# Side-chain swaps in an antibody Fv against a glutaredoxin domain

The starting design is an antibody Fv that sits against helices and neighbouring loops of a glutaredoxin domain-containing protein from unclassified Elusimicrobiota. All structures and binding outcomes here are computed, and none is measured.

Target: MKKVVIYALSTCLWCKKTKKYFEEHGVPYEALDYDKQDEKKQAEMMKEMRAAGCSGSFPFLKVGNSCIQGYDPEEFQKLLEGK

Starting design: VH: QVQLVQSGAEVKKPGSSVKVSCKASGYTFIFYAYSWVRQAPGQGLEYLGIIEVFSDETNYNEKFKGRVTITADKSTSTAYMELSSLRSEDTAVYYCARVSFSDSPDEPGEFVWGQGTMVTVSS VL: DVVMTQSPLSLPVTLGQPASISCRSSQSIDYGFGLNYLYWFQQRPGQSPRRLIYEISKRASGVPDRFSGSGSGTDFTLKISRVEAEDVGVYYCMQALNLLFTFGQGTKLEIK

Predicted starting complex, target first:
């Protein structure tokens, strides 16, 4: 089973909706709220997001070697169906 | 304590533009969205649009799309709303508000209003 | 667009008596997944609005427990169990579906 990791802002609507999507589909995920991390961790997260080739915007999803930027339930469904 | 301080009252002629500022203090500006709402004298509240500062993404009320521009300056922690092609019916108090959709006990569903800026459009 | 309709628009109330304000949306404002961004704001004379209720029924910090919110689907209610003099003002409901905020017309609460 591929691990779903979500980088989010705790304050953003689309981040909250993304977390809820995976909860409602019974999919375990790890979430890291960027705005709640110290500066060192924030820099590490930003570097990782840029290296992945997605945007530097939230929510950012990492599953294996793939990434998804933003709330995109069509992409989420494809990901879950291809597990 | 969250505070939003808006720029002072303005008197404008029809056809001109106005730019209202909203300076945030006491928290981390880039992690929040800032909404703009106006209230004509004796009237209700009317939404103009919102900016999510981190991404610079905006969403506008279609009624004002093309006349309203919302921006943010991260270095000064200030959000701006600019309304162009002003008409007398644009006379209103303009409010900014900080918006959060967090479940956190610190910021649960926040919608914190500024003090308002009176904009008067008259010939 | 979601239209929010408040009733009544004018609400004279005797001090110490209950008050009730209705807000109806033109369509469901449930974003799915149990997410409902229905707010109530109070605007006292000459002041900026302030948040009273968020997420239908959750009371904002510093709001007295005589204020309560309820509702689901398209029908929402703000109740004040015992009106006090400082409750005079205009009350607005608002929905935040897809960051397209829409307000009700407002309800002016007055002491008669």

Numbering runs sequentially along each chain. Binder residues carry a VH or VL label, and unlabelled residues belong to the target. VH covers the loop around Leu9 and Thr11 and reaches Tyr34, Asp35, Met46 and Phe58. VL lies along the helix from Leu13 to Glu24, and the chains meet over Leu13 and Lys16. Each design is made from, and compared with, the best one so far, called the baseline.

1. The first design combines VH D103N/VL Y37W. VH Asp103, in CDR-H3, forms a salt bridge with Lys16, while VL Tyr37, in CDR-L1, rests against Leu13. The pair is expected to give a much weaker binder and is dropped. The variant cannot be placed reliably on the target. Asparagine removes the charge facing Lys16 and tryptophan may crowd Leu13, but either swap could be responsible.

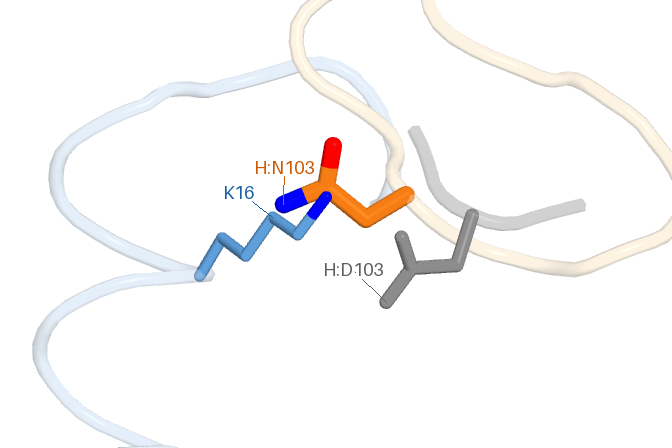
VH D103N beside Lys16, with the variant laid onto the earlier pose, the old side chain gray, the new one orange and target residues blue. These views use one predicted model apiece and draw its polar contacts as dashes; some don't hold up in repeat predictions, and the text doesn't count them.

2. VH E107D shortens a CDR-H3 glutamate that only grazes Thr11 and Lys36. A much weaker binder is predicted, so the glutamate stays. No dependable pose emerges, and the sparse original contacts do not explain so large a loss. Since the charge is unchanged, side-chain reach or the shape of the loop may matter.

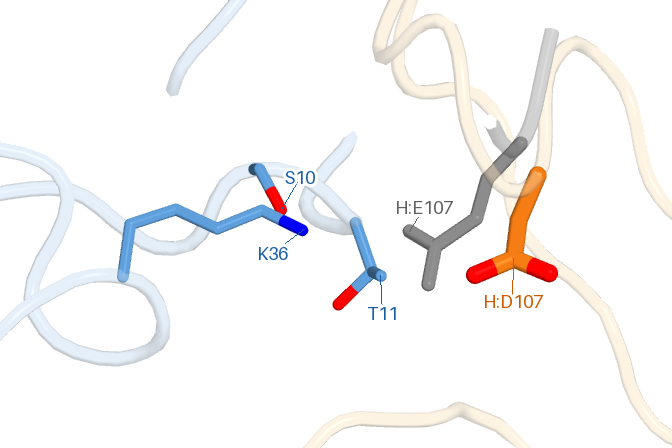
VH E107D with target Ser10, Thr11 and Lys36.

3. In CDR-H1, VH F31L replaces a ring that lies against Leu9, Tyr34 and Asp35, at a position whose backbone hydrogen-bonds to Thr11. This design is expected to bind far more weakly than the baseline. Its placement is uncertain. Leucine is still hydrophobic, but it probably cannot cover this patch as a broad, flat ring does.

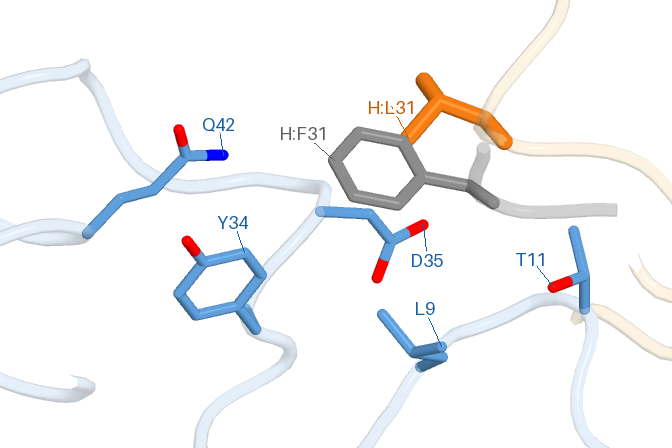
VH F31L among Leu9, Thr11, Tyr34, Asp35 and Gln42.

4. VH Y32T/E107Y changes VH Tyr32, which leans on Thr11, together with VH Glu107, at the fringe of Thr11 and Lys36. The prediction is a much weaker binder, and neither swap is kept. There is no trustworthy pose to inspect. A smaller residue may uncover Thr11, and trading the acid for a bulky ring may disturb CDR-H3, but the effects cannot be separated.

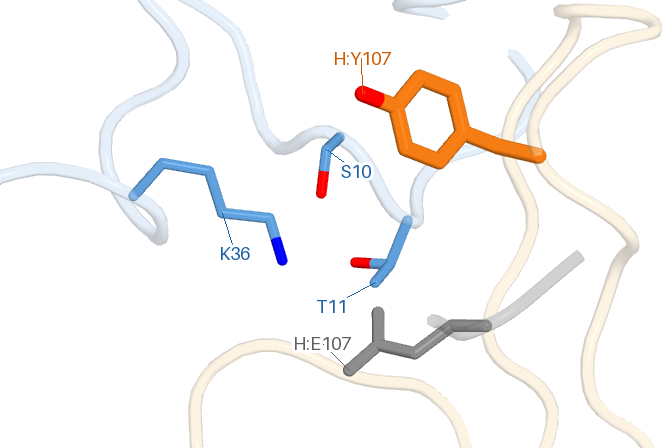
VH E107Y laid onto the earlier pose, near Ser10, Thr11 and Lys36.

5. VH F31V puts a small, branched side chain where VH Phe31 meets Leu9, Tyr34 and Asp35. It is expected to be a far weaker binder. The model does not settle on a binding mode. With both leucine and valine falling short, the likely requirement is the size and shape of the aromatic ring, beyond simple hydrophobicity.

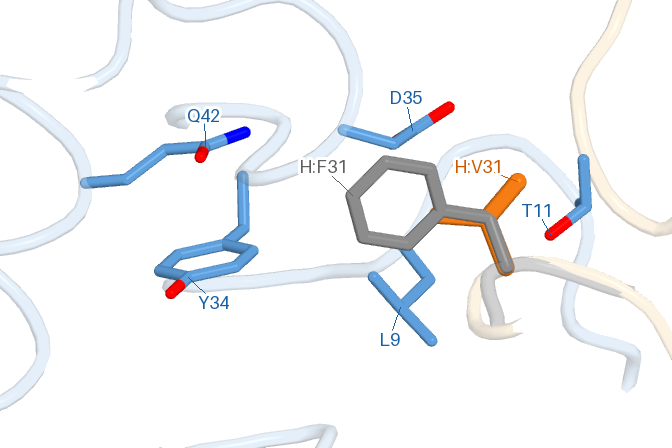
VH F31V laid onto the earlier pose, with Leu9, Thr11, Tyr34, Asp35 and Gln42.

6. VL E55A trims the CDR-L2 glutamate that forms a salt bridge with Lys16. Predicted binding falls steeply, and the starting design remains the baseline. Although the new contacts are unresolved, alanine clearly cannot pair with a lysine. The result suggests that VH Asp103 alone is not a sufficient partner for Lys16, whose charge is costly to shield from water.

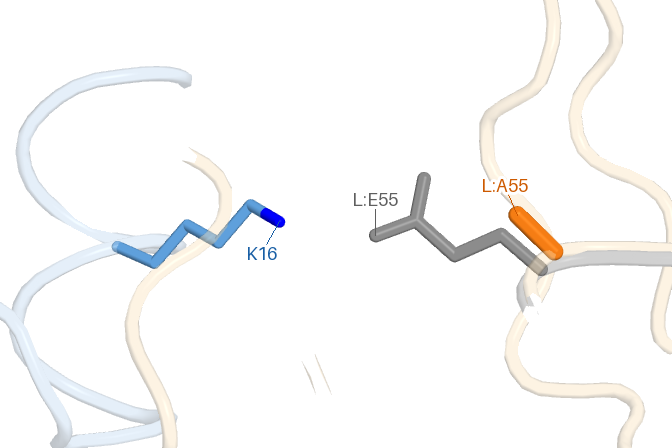
VL E55A laid onto the earlier pose, beside Lys16.

7. VH S55H enlarges a CDR-H2 serine that just brushes Ser57. The design is expected to bind about as well as the baseline, and the swap is not carried forward. The histidine lies against Ser57 and Phe58 and hydrogen-bonds to the Phe58 backbone. These added contacts may only repay the cost of ordering the side chain and stripping water from it.

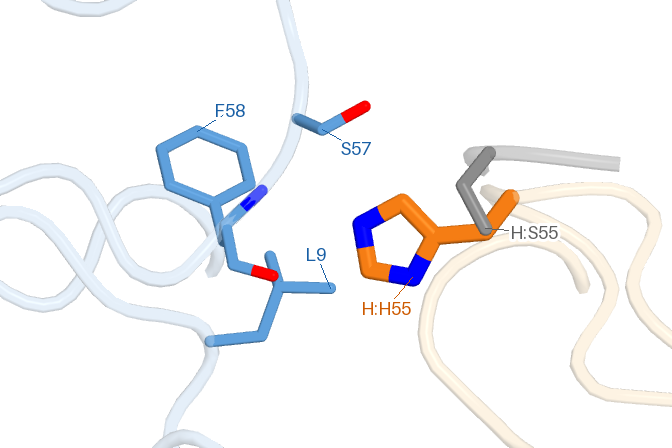
VH S55H with Leu9, Ser57 and Phe58.

8. VH F101S removes a CDR-H3 ring that sits on Leu13. The backbone of VH Phe101 also hydrogen-bonds to the Thr11 backbone and to Lys16. A weaker binder is expected, so phenylalanine stays. The pose is too uncertain to read. Serine could in principle make the same backbone bonds, which points to lost packing or a looser loop as the cause.

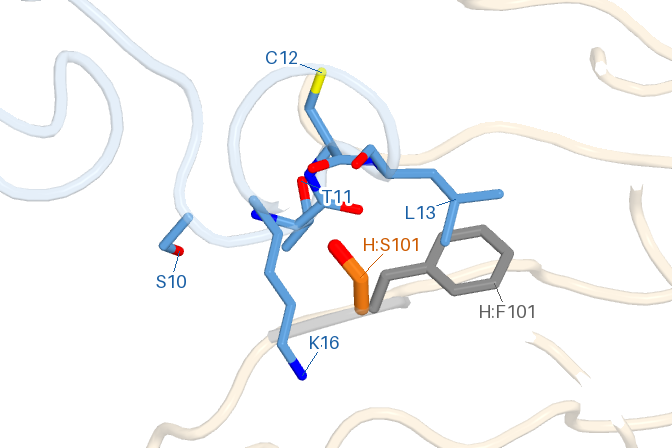
VH F101S beside Ser10, Thr11, Cys12, Leu13 and Lys16.

9. VL F33L/L35I alters the part of CDR-L1 that follows the target helix. VL Phe33 contacts Lys17, Lys20, Tyr21 and Glu24, and VL Leu35 lies across Lys16, Lys17 and Lys20. This design is expected to be a weaker binder and is set aside. It has no well-defined placement. A smaller side chain at VL 33 or earlier branching at VL 35 could spoil the fit against the lysines' hydrocarbon stems, and this pair does not tell us which.

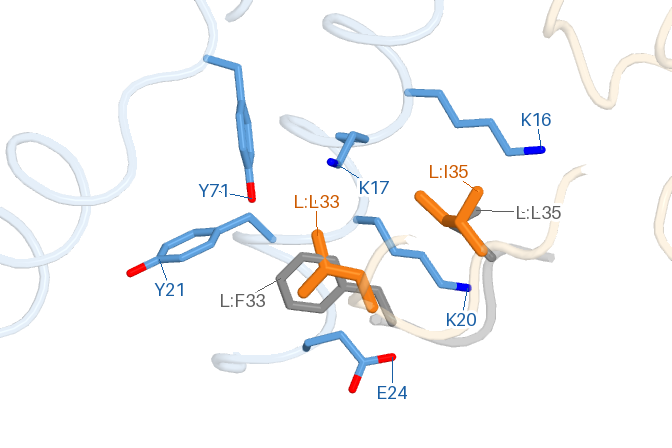
VL F33L/L35I with Lys16, Lys17, Lys20, Tyr21, Glu24 and Tyr71.

10. VH F101Q puts a long, polar side chain in place of the ring on Leu13, next to the backbone bonds with Thr11 and Lys16. The model predicts a much weaker binder. It offers no reliable geometry. Glutamine restores some of the bulk that serine lacks without any benefit, so volume alone seems a poor substitute for a rigid, nonpolar ring.

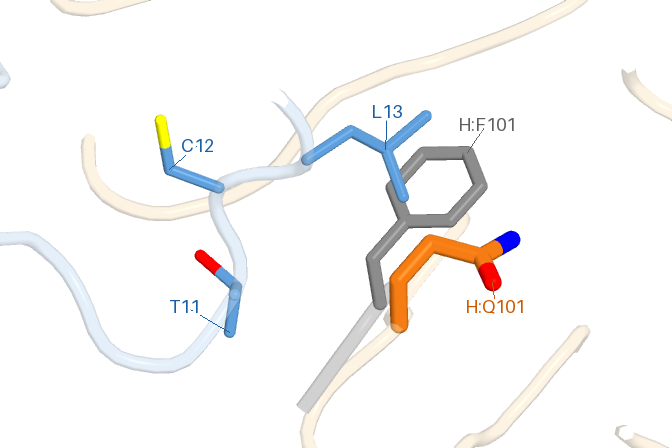
VH F101Q with Thr11, Cys12 and Leu13.

11. VH S104D adds an acid in CDR-H3, where VH Ser104 makes only glancing contact with Lys36. This design is expected to be a stronger binder and becomes the baseline. VH Asp104 forms a salt bridge with Lys36. Elsewhere, VH Ser102 settles against Thr11 and VL Phe33 loses contact with Lys17. The gain probably comes from giving a nearby lysine a charged partner while adding little bulk.

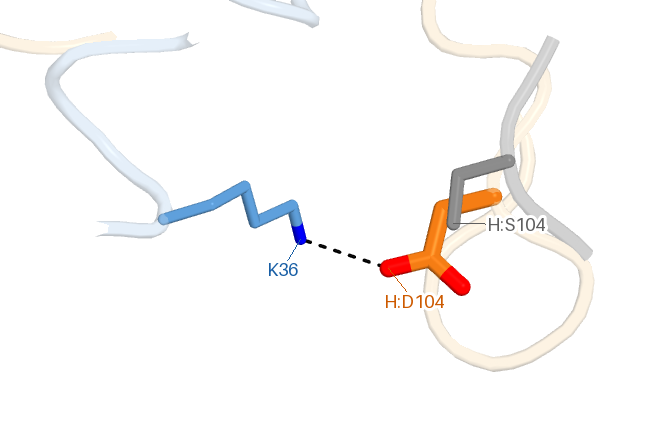
VH S104D beside Lys36.

12. VH F54I changes the CDR-H2 ring that, in the current baseline, nestles against Leu9, Tyr34 and Phe58. Binding is predicted to be far weaker, and the swap is dropped. The variant's contacts cannot be assigned with confidence. This patch is hydrophobic and partly aromatic, and a compact, branched isoleucine probably cannot span it.

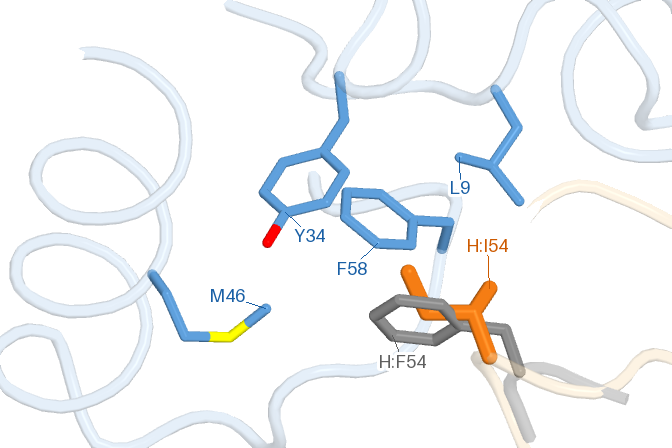
VH F54I among Leu9, Tyr34, Met46 and Phe58.

13. VL F33L/L99Y pairs swaps in CDR-L1 and CDR-L3. In the baseline, VL Phe33 touches Lys20 and Glu24, and VL Leu99 touches Leu13 and Trp14. A stronger binder is expected, and both swaps join VH S104D in the baseline. VL Leu33 lies against Lys20, Glu23 and Glu24. VL Tyr99 keeps the contacts with Leu13 and Trp14 and adds a hydrogen bond to the Leu13 backbone, while VL Tyr37 loses one to Lys16. The tyrosine's mix of packing and hydrogen bonding is a plausible cause, though neither swap is tested alone.

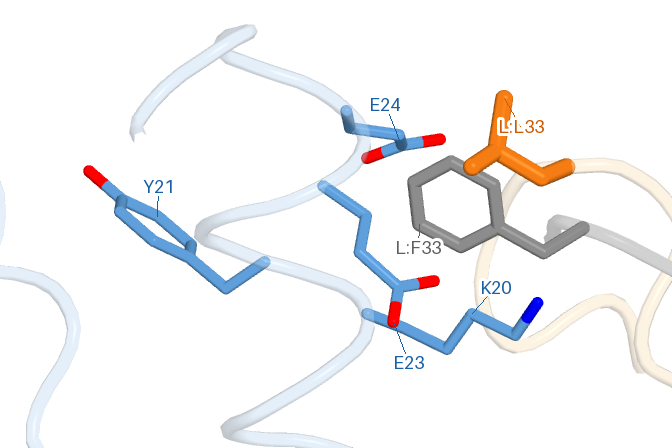
VL F33L with Lys20, Tyr21, Glu23 and Glu24.

14. VH E107A/VL Y99V shrinks both the glutamate that skims Lys36 and the tyrosine that engages Leu13 and Trp14. The result is expected to be a much weaker binder, so the baseline stands. The Fv shifts on the target. VH Ala107 makes no lasting contact, VL Val99 touches Leu13 without the hydrogen bond or the Trp14 contact, and VH Ser102 leaves Thr11. Losing the tyrosine may contribute, but design 2 shows that changing VH Glu107 can be costly by itself.

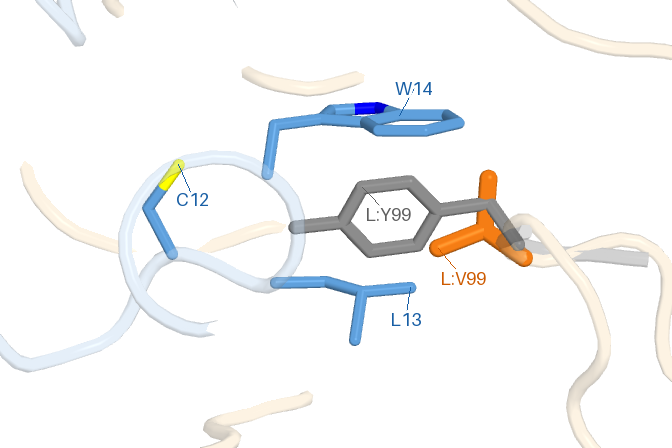
VL Y99V with Cys12, Leu13 and Trp14.

15. VL Y31D replaces a CDR-L1 tyrosine that rests on Leu13 and Lys17 with a short acid. This design is expected to be a much stronger binder and takes over as the baseline. VL Asp31 forms a salt bridge with Lys17. Around it, VL Leu33 gains contact with Tyr21, VL Leu35 meets Lys16, and the VH Phe101 backbone hydrogen-bonds to Lys16. VL Tyr37 loses contact with Leu13, and VL Asn98 loses a hydrogen bond to Lys17. Lys17 appears better served by an opposite charge than by a ring, although the surrounding adjustments may also help.

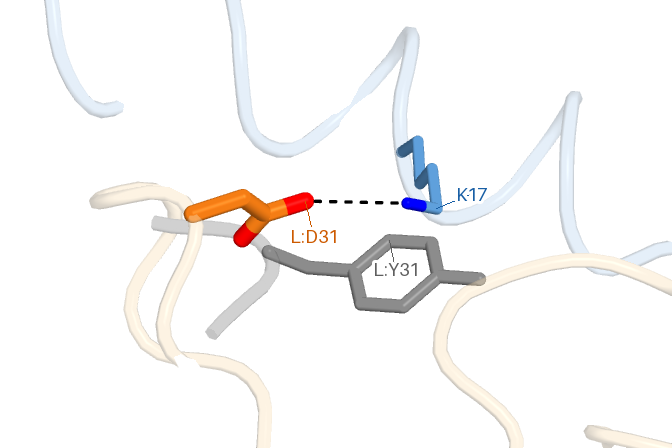
VL Y31D beside Lys17, with the earlier binder laid onto the variant's pose.

16. VH F101I tries a branched hydrophobic residue where VH Phe101 covers Leu13 and bonds through its backbone to Thr11 and Lys16. Much weaker binding is predicted, and the swap is not kept. Isoleucine retains the Thr11 bond and the Leu13 contact but loses the bond to Lys16. Packing is also lost between VH Phe54 and Leu9, VH Ser102 and Thr11, and VL Tyr37 and Lys17. New hydrogen bonds from VH Glu52 to Trp14 and VL Asn98 to Lys17, plus packing of VH Asp103 against Lys16, evidently do not compensate. Taken with serine and glutamine, this suggests that the ring's shape helps seat the wider interface.

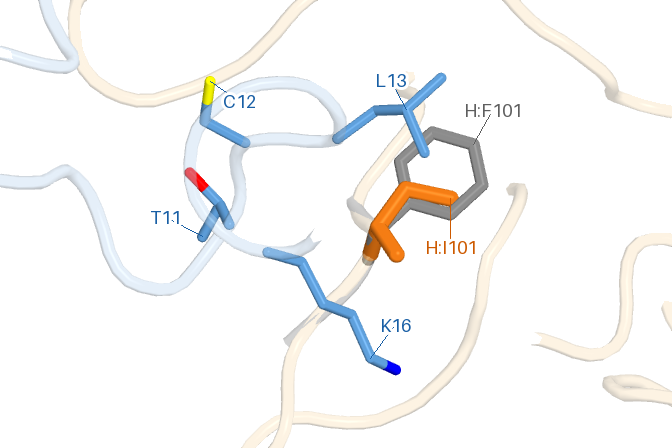
VH F101I with Thr11, Cys12, Leu13 and Lys16.

17. VH S102T adds a methyl group to the CDR-H3 serine that sits against Thr11. Expected binding is essentially unchanged, and the baseline keeps its serine. The threonine makes only faint contact with Ser10 and Thr11, so close packing at this position probably contributes little.

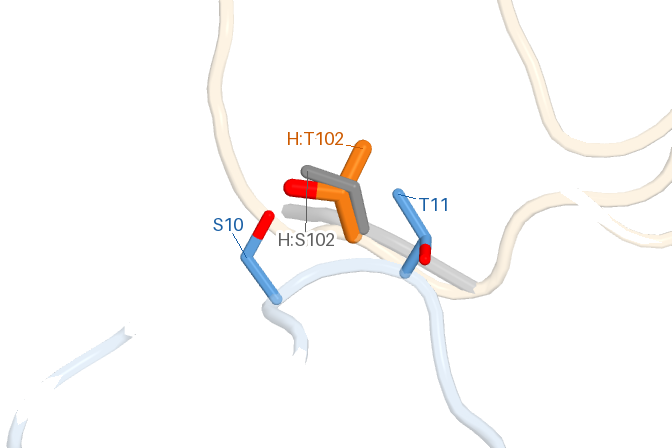
VH S102T beside Ser10 and Thr11.

The best of the series is design 15, which carries VH S104D and VL Y31D/F33L/L99Y. It is expected to be a much stronger binder than the starting design, and its interface is modelled with confidence.

Final design: VH: QVQLVQSGAEVKKPGSSVKVSCKASGYTFIFYAYSWVRQAPGQGLEYLGIIEVFSDETNYNEKFKGRVTITADKSTSTAYMELSSLRSEDTAVYYCARVSFSDDPDEPGEFVWGQGTMVTVSS VL: DVVMTQSPLSLPVTLGQPASISCRSSQSIDDGLGLNYLYWFQQRPGQSPRRLIYEISKRASGVPDRFSGSGSGTDFTLKISRVEAEDVGVYYCMQALNYLFTFGQGTKLEIK

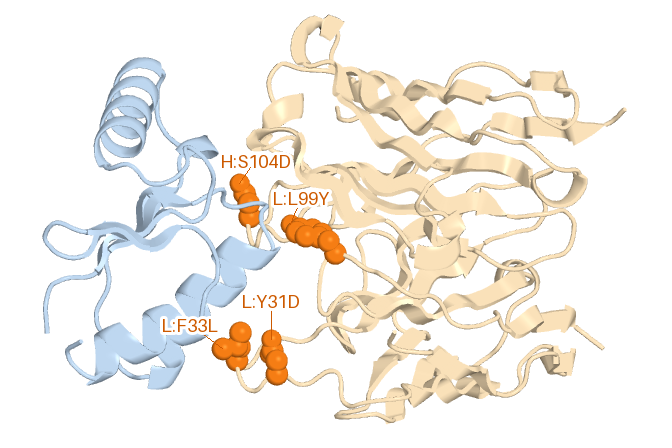
The whole final complex, with the target pale blue, the binder pale orange and the side chains that differ from the start as orange spheres.

Against this target, the predictions favor acids placed opposite particular lysines: VL Asp31 for Lys17, VH Asp104 for Lys36, and VL Glu55 with VH Asp103 for Lys16. Single swaps support each of these except VH Asp103, which is changed only as part of a pair.

They also favor aromatic rings on the hydrophobic surfaces. VH Phe31 and VH Phe54 cover the patch around Leu9 and Tyr34, while VH Phe101 covers Leu13 and pairs its backbone with that of Thr11. Tyrosine at VL 99 appears to suit Leu13 and Trp14, and leucines at VL 33 and VL 35 fit along the helix by Lys17 and Lys20, though that evidence comes from combined swaps.

The changes to avoid are aliphatic replacements for those VH phenylalanines, polar residues at VH 101, and removal of the charge facing Lys16. VH Glu107 is also best left alone, since even aspartate is predicted to weaken binding sharply despite how little of the target this position touches. Histidine at VH 55 and threonine at VH 102 are tolerated but bring no predicted gain.